The target is a bacterial bifunctional deaminase-reductase C-terminal domain-containing protein.

Target sequence: MTEVILYIAHSIDGFIADRHGGIGWLKPYDGTDFGYDGFIRRVDAVVMGRKTYQDCRGFGTWPYPGKSTVVMTKGPPVDGDGLAVFDGRSPQEILIDLEHAGRKTAWIVGGGGPIRAFLDAGLLKRLILFQMPVLLGAGTPLWPPGRKSYTATLRRTTAHEIGVVETEYEIGRTFV

Starting nanobody, numbered sequentially along the chain: EVQLVESGGGLVQAGGSLRLSCVASGIELKDSEFAWYRQPPGNERDWVATIPEKSQPYADSVKGRFTVSRDNAKNTLYLQMNSLEPEDTATYYCWDDESLIWGQGTLVTVSS

Here is the predicted structure of the unmutated complex.
Amino acid sequence: MTEVILYIAHSIDGFIADRHGGIGWLKPYDGTDFGYDGFIRRVDAVVMGRKTYQDCRGFGTWPYPGKSTVVMTKGPPVDGDGLAVFDGRSPQEILIDLEHAGRKTAWIVGGGGPIRAFLDAGLLKRLILFQMPVLLGAGTPLWPPGRKSYTATLRRTTAHEIGVVETEYEIGRTFV
Amino acid sequence: EVQLVESGGGLVQAGGSLRLSCVASGIELKDSEFAWYRQPPGNERDWVATIPEKSQPYADSVKGRFTVSRDNAKNTLYLQMNSLEPEDTATYYCWDDESLIWGQGTLVTVSS
Repeated sequence: MTEVILYIAHSIDGFIADRHGGIGWLKPYDGTDFGYDGFIRRVDAVVMGRKTYQDCRGFGTWPYPGKSTVVMTKGPPVDGDGLAVFDGRSPQEILIDLEHAGRKTAWIVGGGGPIRAFLDAGLLKRLILFQMPVLLGAGTPLWPPGRKSYTATLRRTTAHEIGVVETEYEIGRTFV
Repeated sequence: EVQLVESGGGLVQAGGSLRLSCVASGIELKDSEFAWYRQPPGNERDWVATIPEKSQPYADSVKGRFTVSRDNAKNTLYLQMNSLEPEDTATYYCWDDESLIWGQGTLVTVSS
């Protein structure tokens, strides 16, 4: 069973991007080691939206070599690369294909659309959250209003220097 | 938080025109790819048009008759539909590819 993980930074007030959709507010933290190397070694697949994919392609070097890459979009594929599968189907259908391909761990890289889609489908199982010491005031919420509520079990908490709090949760069952 | 609300549907005779609107909130039009889809009675949703324009922004069945546009100040996407045919009868939906959200739809009925 492929485990679906969210590994993401958010502001104290619960946003993952500013009001213009940007992540420049994370720049002061670029040099800090939050255990990414250990995390990424455990990841077999990455799932992302079209804009996130385009941003990653703009970095010059693909950041997720060796990982199955799925881009959640109903738009046309980016021709000629073979780097990613462009998939407009449901989160359930995407996950079934990853399971059939023998992938054990899928990371929802972002943005807000893919996160919401997997959460609403009840397929998001593990959260690794980095609360950054920033109040953004507005932006793209980490948790937009949804149709379902979930319990979560805390697995680990780490207070990093520079004021970042890392938490790891397992998402449990819905409750009405 | 992201919401898409379509309006402007209704009953129109063949050869007529309608303009559909899709008002977005919680996201800015300039920052995302938006599309119009339509669902004829008893059928699946079919792509109609995409904005911002790419190499082929319209389905063949509507090319030359339908035009997409946007007003960033009003955060509104438009679909201008001209020379309507009975085959254009459908519920029309706005789609935001960034947030992966549909609007609620607006019904267009074209009578002969």

All structures here are computed, and every effect on binding is a prediction drawn from them, not a measurement.

If threonine were put in place of the binder's Asp31 and leucine in place of Asp97, binding would probably be severely compromised. In the starting design, Asp97 in CDR3 rests against target Thr73 and hydrogen bonds to it and to the backbone of target Lys74, while Asp31 in CDR1 only grazes target Lys51. The variant has no reliable pose, plausibly because a leucine side chain cannot make those bonds. The starting design remains the baseline.

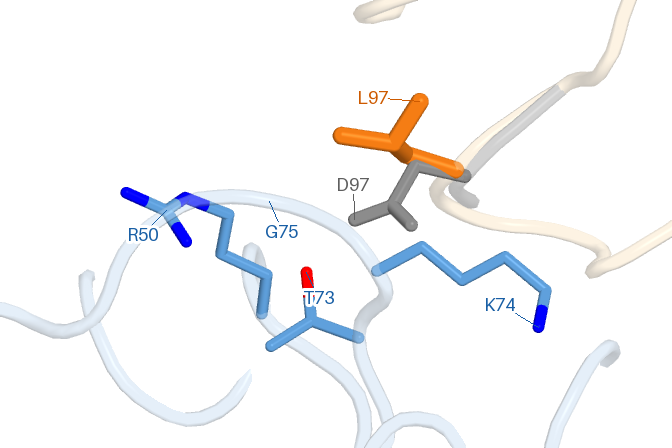
Leucine in place of Asp97, overlaid on the earlier pose near target Thr73 and Lys74, with the old side chain gray, the new one orange and target residues blue. In every panel, a dashed line is a polar contact in that particular model; only those that persist from model to model count as bonds in the text.

Predicted affinity for the variant with alanine in place of Asp97 and aspartate in place of Glu98 goes down sharply. Alanine removes the carboxylate that bonds to target Thr73 and Lys74, and aspartate shortens the CDR3 side chain lying against target Lys51. No dependable complex emerges to show which matters more, and neither is kept.

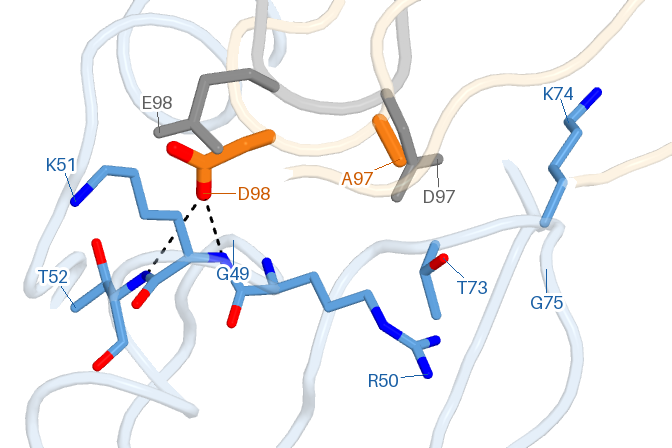
Alanine in place of Asp97 and aspartate in place of Glu98, with target Lys51, Thr73 and Lys74.

Aspartate in place of Glu33, with leucine in place of Ser99, is predicted to make the nanobody bind better. Position 33 in CDR1 keeps its salt bridge to target Arg50, and position 99 in CDR3 still only brushes target Gly113. A shorter acid may give up less flexibility on pairing, but the contacts themselves do not explain the gain. This variant becomes the baseline.

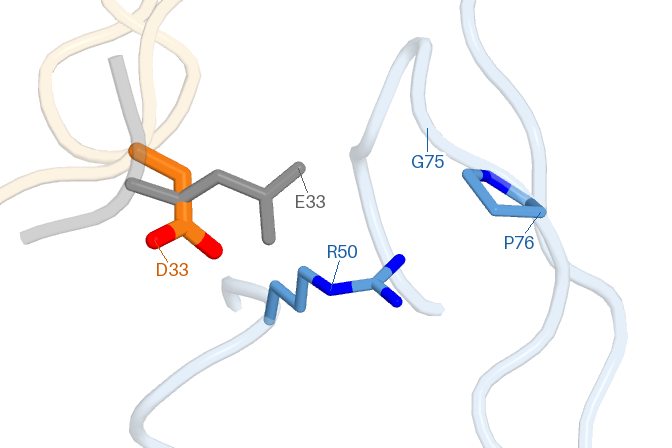
Aspartate in place of Glu33, with target Arg50, Gly75 and Pro76.

With serine in place of Asp33 and glutamate in place of Asp97, computed affinity is greatly diminished versus the baseline. Serine lacks the charge for the salt bridge to target Arg50. Glutamate keeps the charge at 97, though its extra methylene may misalign the hydrogen bonds to target Thr73 and Lys74. The variant cannot be placed with confidence and is dropped.

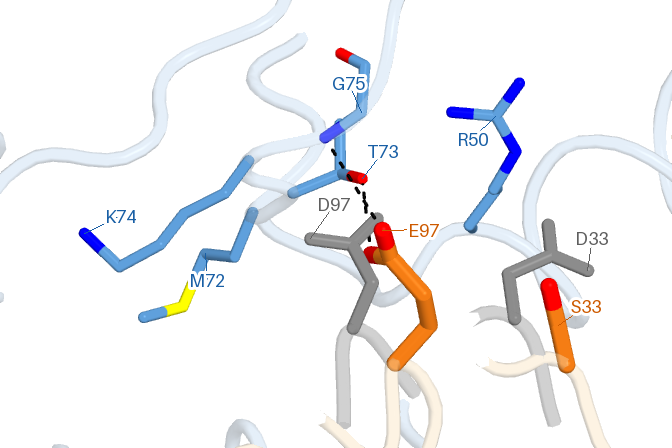
Glutamate in place of Asp97 and serine in place of Asp33, with target Arg50, Thr73 and Lys74.

The variant with methionine in place of Asp97 and lysine in place of Glu98 is expected to lose much of its affinity. Methionine cannot reproduce the aspartate's hydrogen bonds, and lysine brings a positive charge to a position that lay against target Lys51. Repulsion is a reasonable guess, although there is no trustworthy pose to check. The baseline stands.

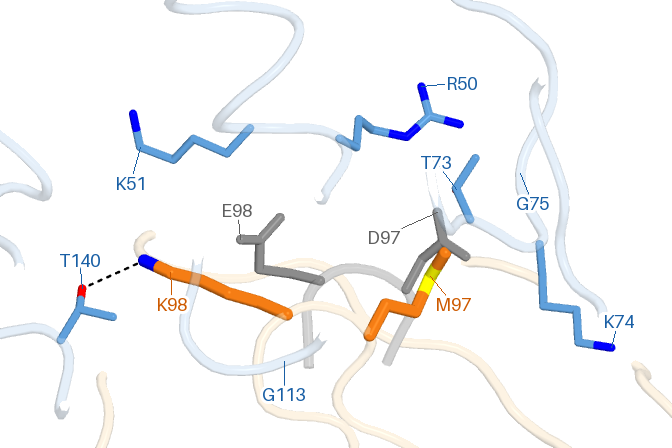
Methionine in place of Asp97 and lysine in place of Glu98, with target Lys51, Thr73 and Lys74.

If the binder had aspartate in place of Ser32, glycine in place of Leu99 and phenylalanine in place of Leu100, binding would probably be compromised. Leu100 in CDR3 nestles against target Met72, Gly113 and Pro114, whereas phenylalanine keeps Met72 but shifts toward target Gly88. Binder Asp32 gains a salt bridge to target Lys51, and positions 99 and 100 gain backbone hydrogen bonds to target Arg116. These may be outweighed by the altered packing and by binder Lys54 approaching the like-charged target Arg50. None of the replacements is kept.

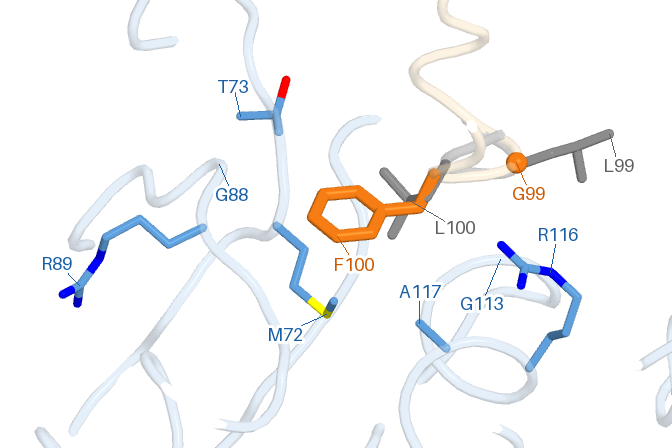
Phenylalanine in place of Leu100 and glycine in place of Leu99, with target Met72, Gly88, Gly113 and Arg116.

Predicted affinity for the variant with alanine in place of Leu99 and isoleucine in place of Leu100 falls steeply. Leu99 hardly touches the target, so suspicion falls on position 100, where branching nearer the backbone may spoil the fit against target Met72, Gly113 and Pro114. No convincing pose is available to confirm this, and the baseline is unchanged.

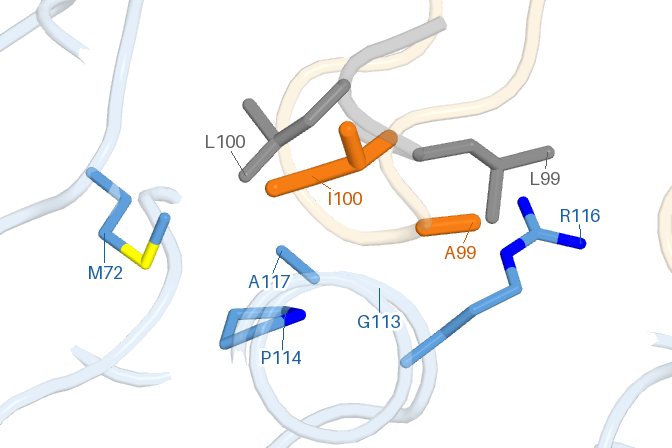
Isoleucine in place of Leu100 and alanine in place of Leu99, with target Met72, Gly113 and Pro114.

Glutamine in place of Asp97, with tyrosine in place of both Leu99 and Leu100, is predicted to make the nanobody bind far worse. Glutamine is longer than the aspartate that bonds to target Thr73 and is uncharged, while the aromatic rings may crowd the surface around target Gly113. The variant finds no clear position on the target and is set aside.

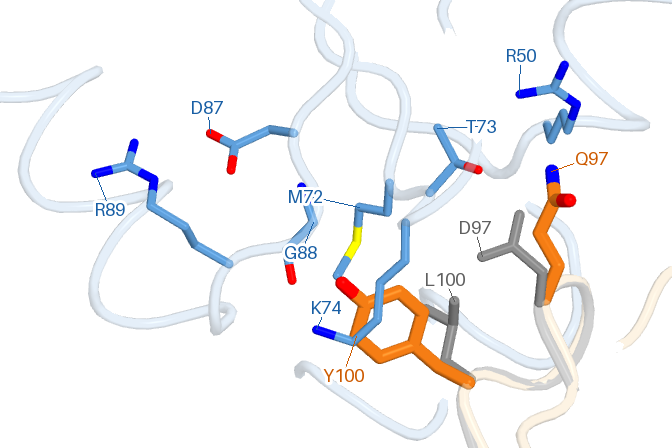
Tyrosine in place of Leu100 and glutamine in place of Asp97, overlaid on the earlier pose near target Met72, Thr73 and Lys74.

With proline in place of Ser32 and tyrosine in place of Glu53, modelled affinity stays about level with the baseline. Neither the CDR1 position nor the CDR2 position holds a steady target contact before or after, which may explain the tolerance. Binder Ile101 comes to rest on target Arg116 without evident benefit. The replacements are not carried forward.

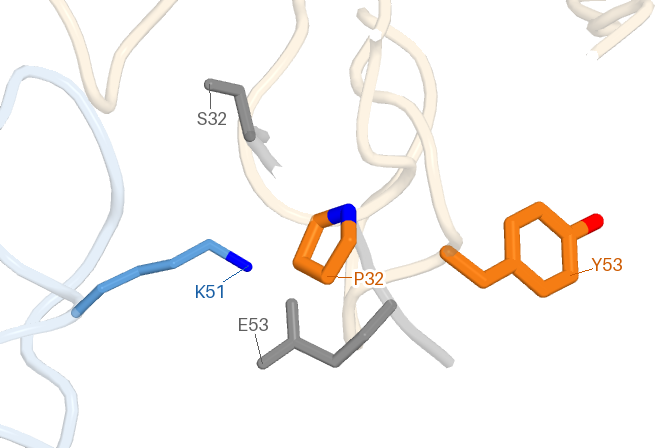
Tyrosine in place of Glu53 and proline in place of Ser32, with the old binder overlaid on the new pose and target Lys51 drawn.

The variant with aspartate in place of Ser32, tyrosine in place of Pro52 and aspartate in place of Glu98 is expected to gain affinity. Asp98 forms a salt bridge with target Lys51, where glutamate merely lay against it, and Asp32 lightly touches the same lysine. Tyr52 in CDR2 leans on target Arg50, a contact proline lacked. Better pairing with this basic patch is a likely cause, though the credit cannot be divided. This variant is the new baseline.

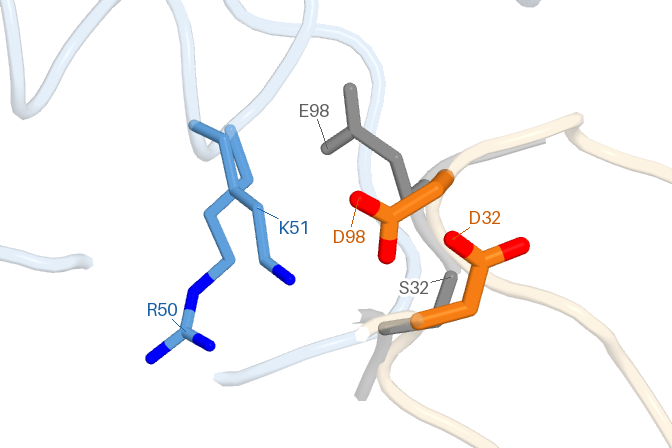
Aspartate in place of both Glu98 and Ser32, with target Arg50 and Lys51.

If glutamate were put in place of Asp31, histidine in place of Tyr52 and methionine in place of Leu100, binding would probably weaken. Methionine reaches the same target residues as leucine, but position 31 loses a backbone hydrogen bond to target Lys51, and position 52 moves from target Arg50 to Pro76. The salt bridge to target Lys51 also passes from binder Asp98 to Asp32. This rearrangement around the basic patch may account for the loss, and the baseline stays.

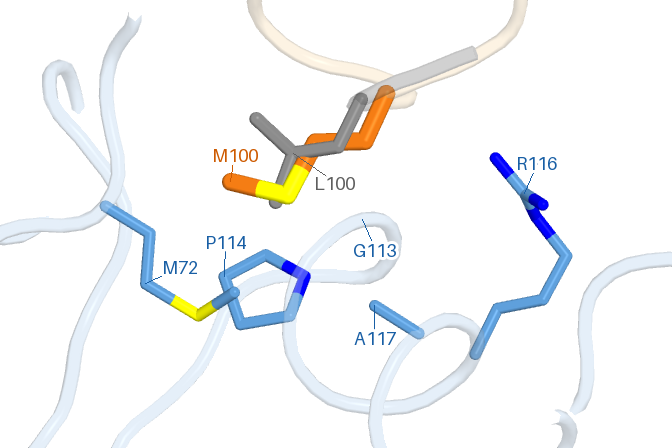
Methionine in place of Leu100, with target Met72, Gly113 and Pro114.

Predicted affinity for the variant with phenylalanine in place of Tyr52 and proline in place of Leu99 drops a long way. Phenylalanine removes only the hydroxyl from the ring lying on target Arg50. Leu99 just skims target Gly113 and Arg116, but proline restricts the backbone and could distort CDR3 between Asp98 and Leu100. The pose is too uncertain to settle the cause, and both replacements are discarded.

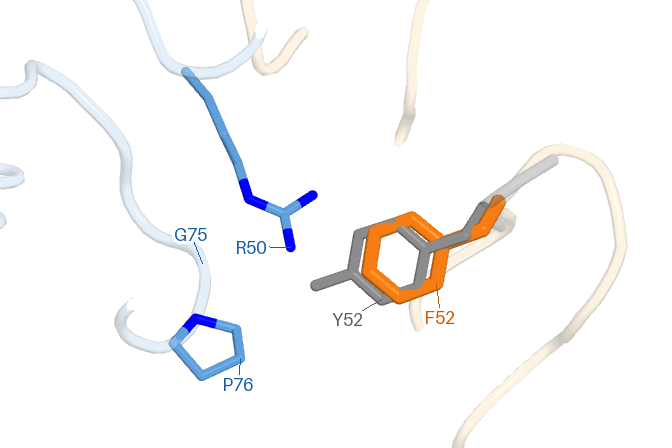
Phenylalanine in place of Tyr52, overlaid on the earlier pose near target Arg50, Gly75 and Pro76.

Arginine in place of Gly26, leucine in place of Asp97 and methionine in place of Leu100 are together predicted to make the nanobody bind much worse. Gly26 in CDR1 has only a glancing contact with target Pro145, and Met100 was compatible with a defined pose earlier. The absence of one here points, by inference, to the lost Asp97 hydrogen bonds. The baseline holds.

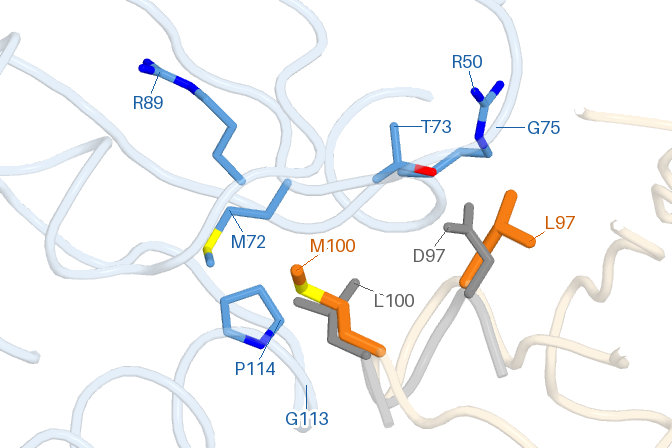
Methionine in place of Leu100 and leucine in place of Asp97, with target Met72, Thr73, Gly113 and Pro114.

With serine in place of Asp98 and arginine in place of Leu100, computed affinity is far below the baseline. Serine gives up the salt bridge to target Lys51. Arginine still meets target Met72 and Gly113 but loses Pro114, and its charge probably suits this nonpolar patch poorly. In the binder's framework, Tyr37 gains a hydrogen bond to the target Lys74 backbone and Trp47 settles on target Pro76, apparently without compensating. The variant is dropped.

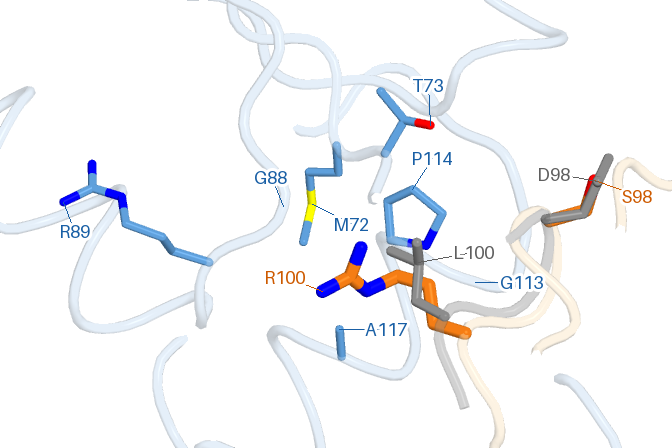
Arginine in place of Leu100 and serine in place of Asp98, with target Met72, Gly113 and Pro114.

The variant with glutamine in place of Tyr52 and histidine in place of Leu100 is expected to lose a great deal of affinity. Glutamine scarcely reaches target Arg50, and histidine keeps target Met72 and Gly113 but not Pro114. New backbone hydrogen bonds join His100 to target Arg116 and Asp98 to target Gly113, and binder Pro57 meets target Pro76. These seem a poor exchange for the lost packing, and the baseline is retained.

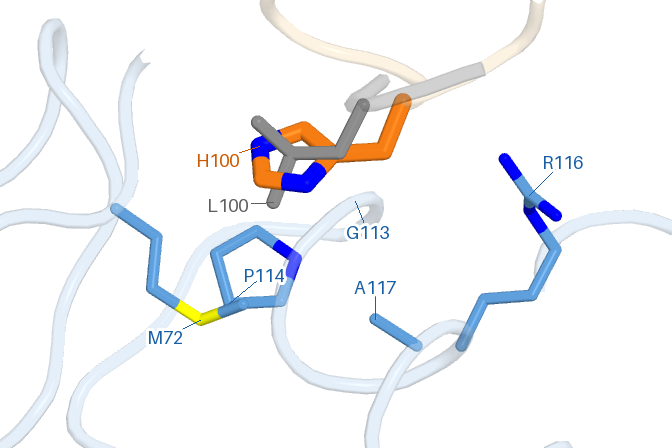
Histidine in place of Leu100, with target Met72, Gly113, Pro114 and Arg116.

If the binder carried phenylalanine in place of Asp97 and arginine in place of Leu99, binding would probably suffer badly. A bulky ring replaces the acid bonded to target Thr73 and Lys74, and a positive charge arrives near target Arg116. Either could explain why no credible complex forms in the model. Neither is kept.

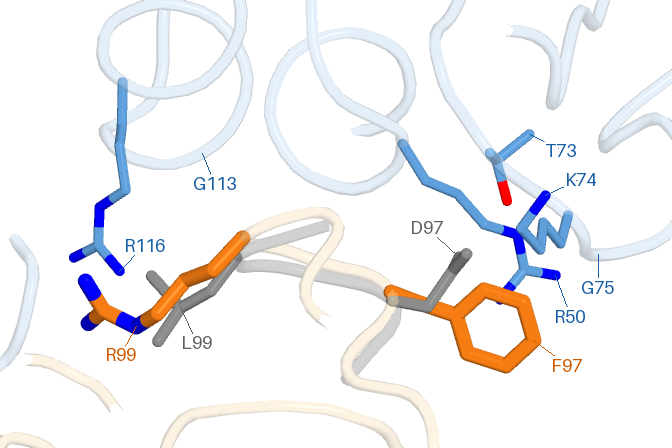
Phenylalanine in place of Asp97 and arginine in place of Leu99, overlaid on the earlier pose near target Thr73, Lys74 and Arg116.

Predicted affinity for the variant with serine in place of Lys30 and leucine in place of Phe34 goes up. Neither CDR1 position makes a lasting target contact in either form, so direct contacts offer no explanation. Removing a positive charge may help against a basic surface, or the loop may sit differently. The variant becomes the baseline.

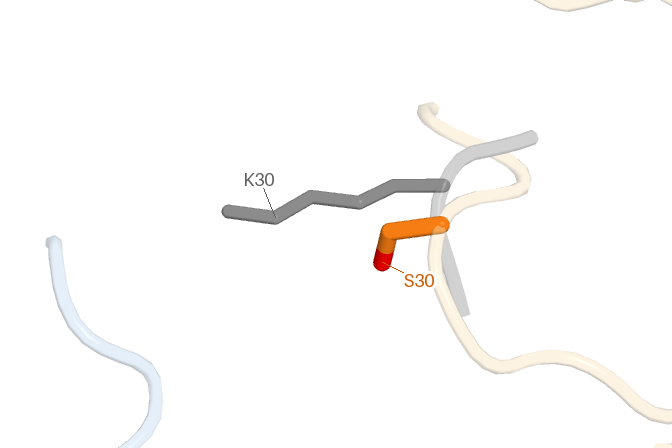
Serine in place of Lys30, with no target residue close enough to be drawn.

Alanine in place of Asp97, with valine in place of Ile101, is predicted to make the nanobody bind far worse. Ile101 in CDR3 only grazes target Arg116, so the missing hydrogen bonds from position 97 to target Thr73 and Lys74 are the likelier reason that the variant lacks a reliable pose. The baseline does not change.

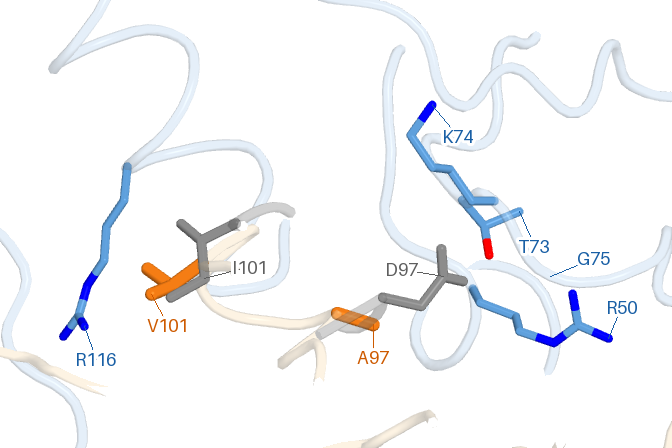
Alanine in place of Asp97 and valine in place of Ile101, with target Thr73, Lys74 and Arg116.

The best design overall differs from the start by carrying Ser30, Asp32, Asp33, Leu34, Tyr52, Asp98 and Leu99. It is predicted to bind far better than the starting nanobody, and its interface is modelled with confidence.

Final sequence: EVQLVESGGGLVQAGGSLRLSCVASGIELSDDDLAWYRQPPGNERDWVATIYEKSQPYADSVKGRFTVSRDNAKNTLYLQMNSLEPEDTATYYCWDDDLLIWGQGTLVTVSS

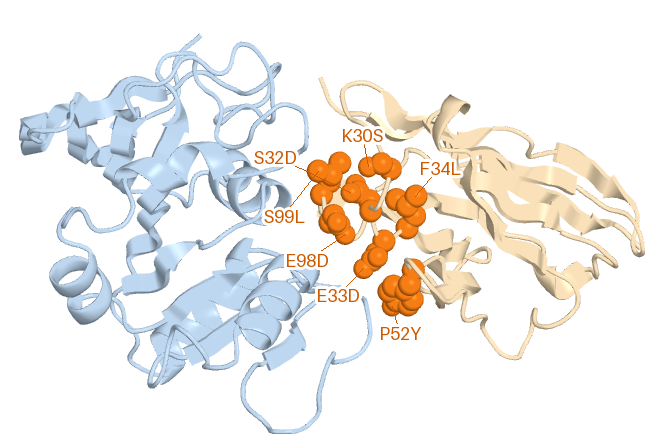
The whole final complex, with the target pale blue, the binder pale orange and the side chains that differ from the start as orange spheres.

The predictions favor a binder anchored by Asp97 and Leu100 in CDR3. Position 97 calls for a short acid that hydrogen bonds to target Thr73 and the Lys74 backbone. Position 100 calls for leucine's nonpolar shape against target Met72, Gly113 and Pro114. Every variant that alters either has lower predicted affinity, even with glutamate at 97 or isoleucine at 100, although each also carries other replacements.

Around these anchors, the predictions favor short acids facing the target's basic patch. In the final model, binder Asp31, Asp33 and Asp98 form salt bridges with target Lys51, Asp33 having paired with Arg50 earlier. The binder's aromatic Tyr37, Trp95 and Trp102 lie against target Lys74, and Leu99 and Leu100 make backbone hydrogen bonds to target Arg116. Binder Ser30, Asp32, Leu34 and Tyr52 belong to favorable combinations, but are not among the main final contacts and are untested alone.

The models argue against trading the acids at binder positions 33 and 98 for neutral or basic side chains, against proline at 99, and against aromatic or charged residues at 100. Extra contacts elsewhere do not rescue predicted binding in the variants where position 100 loses its packing against target Pro114.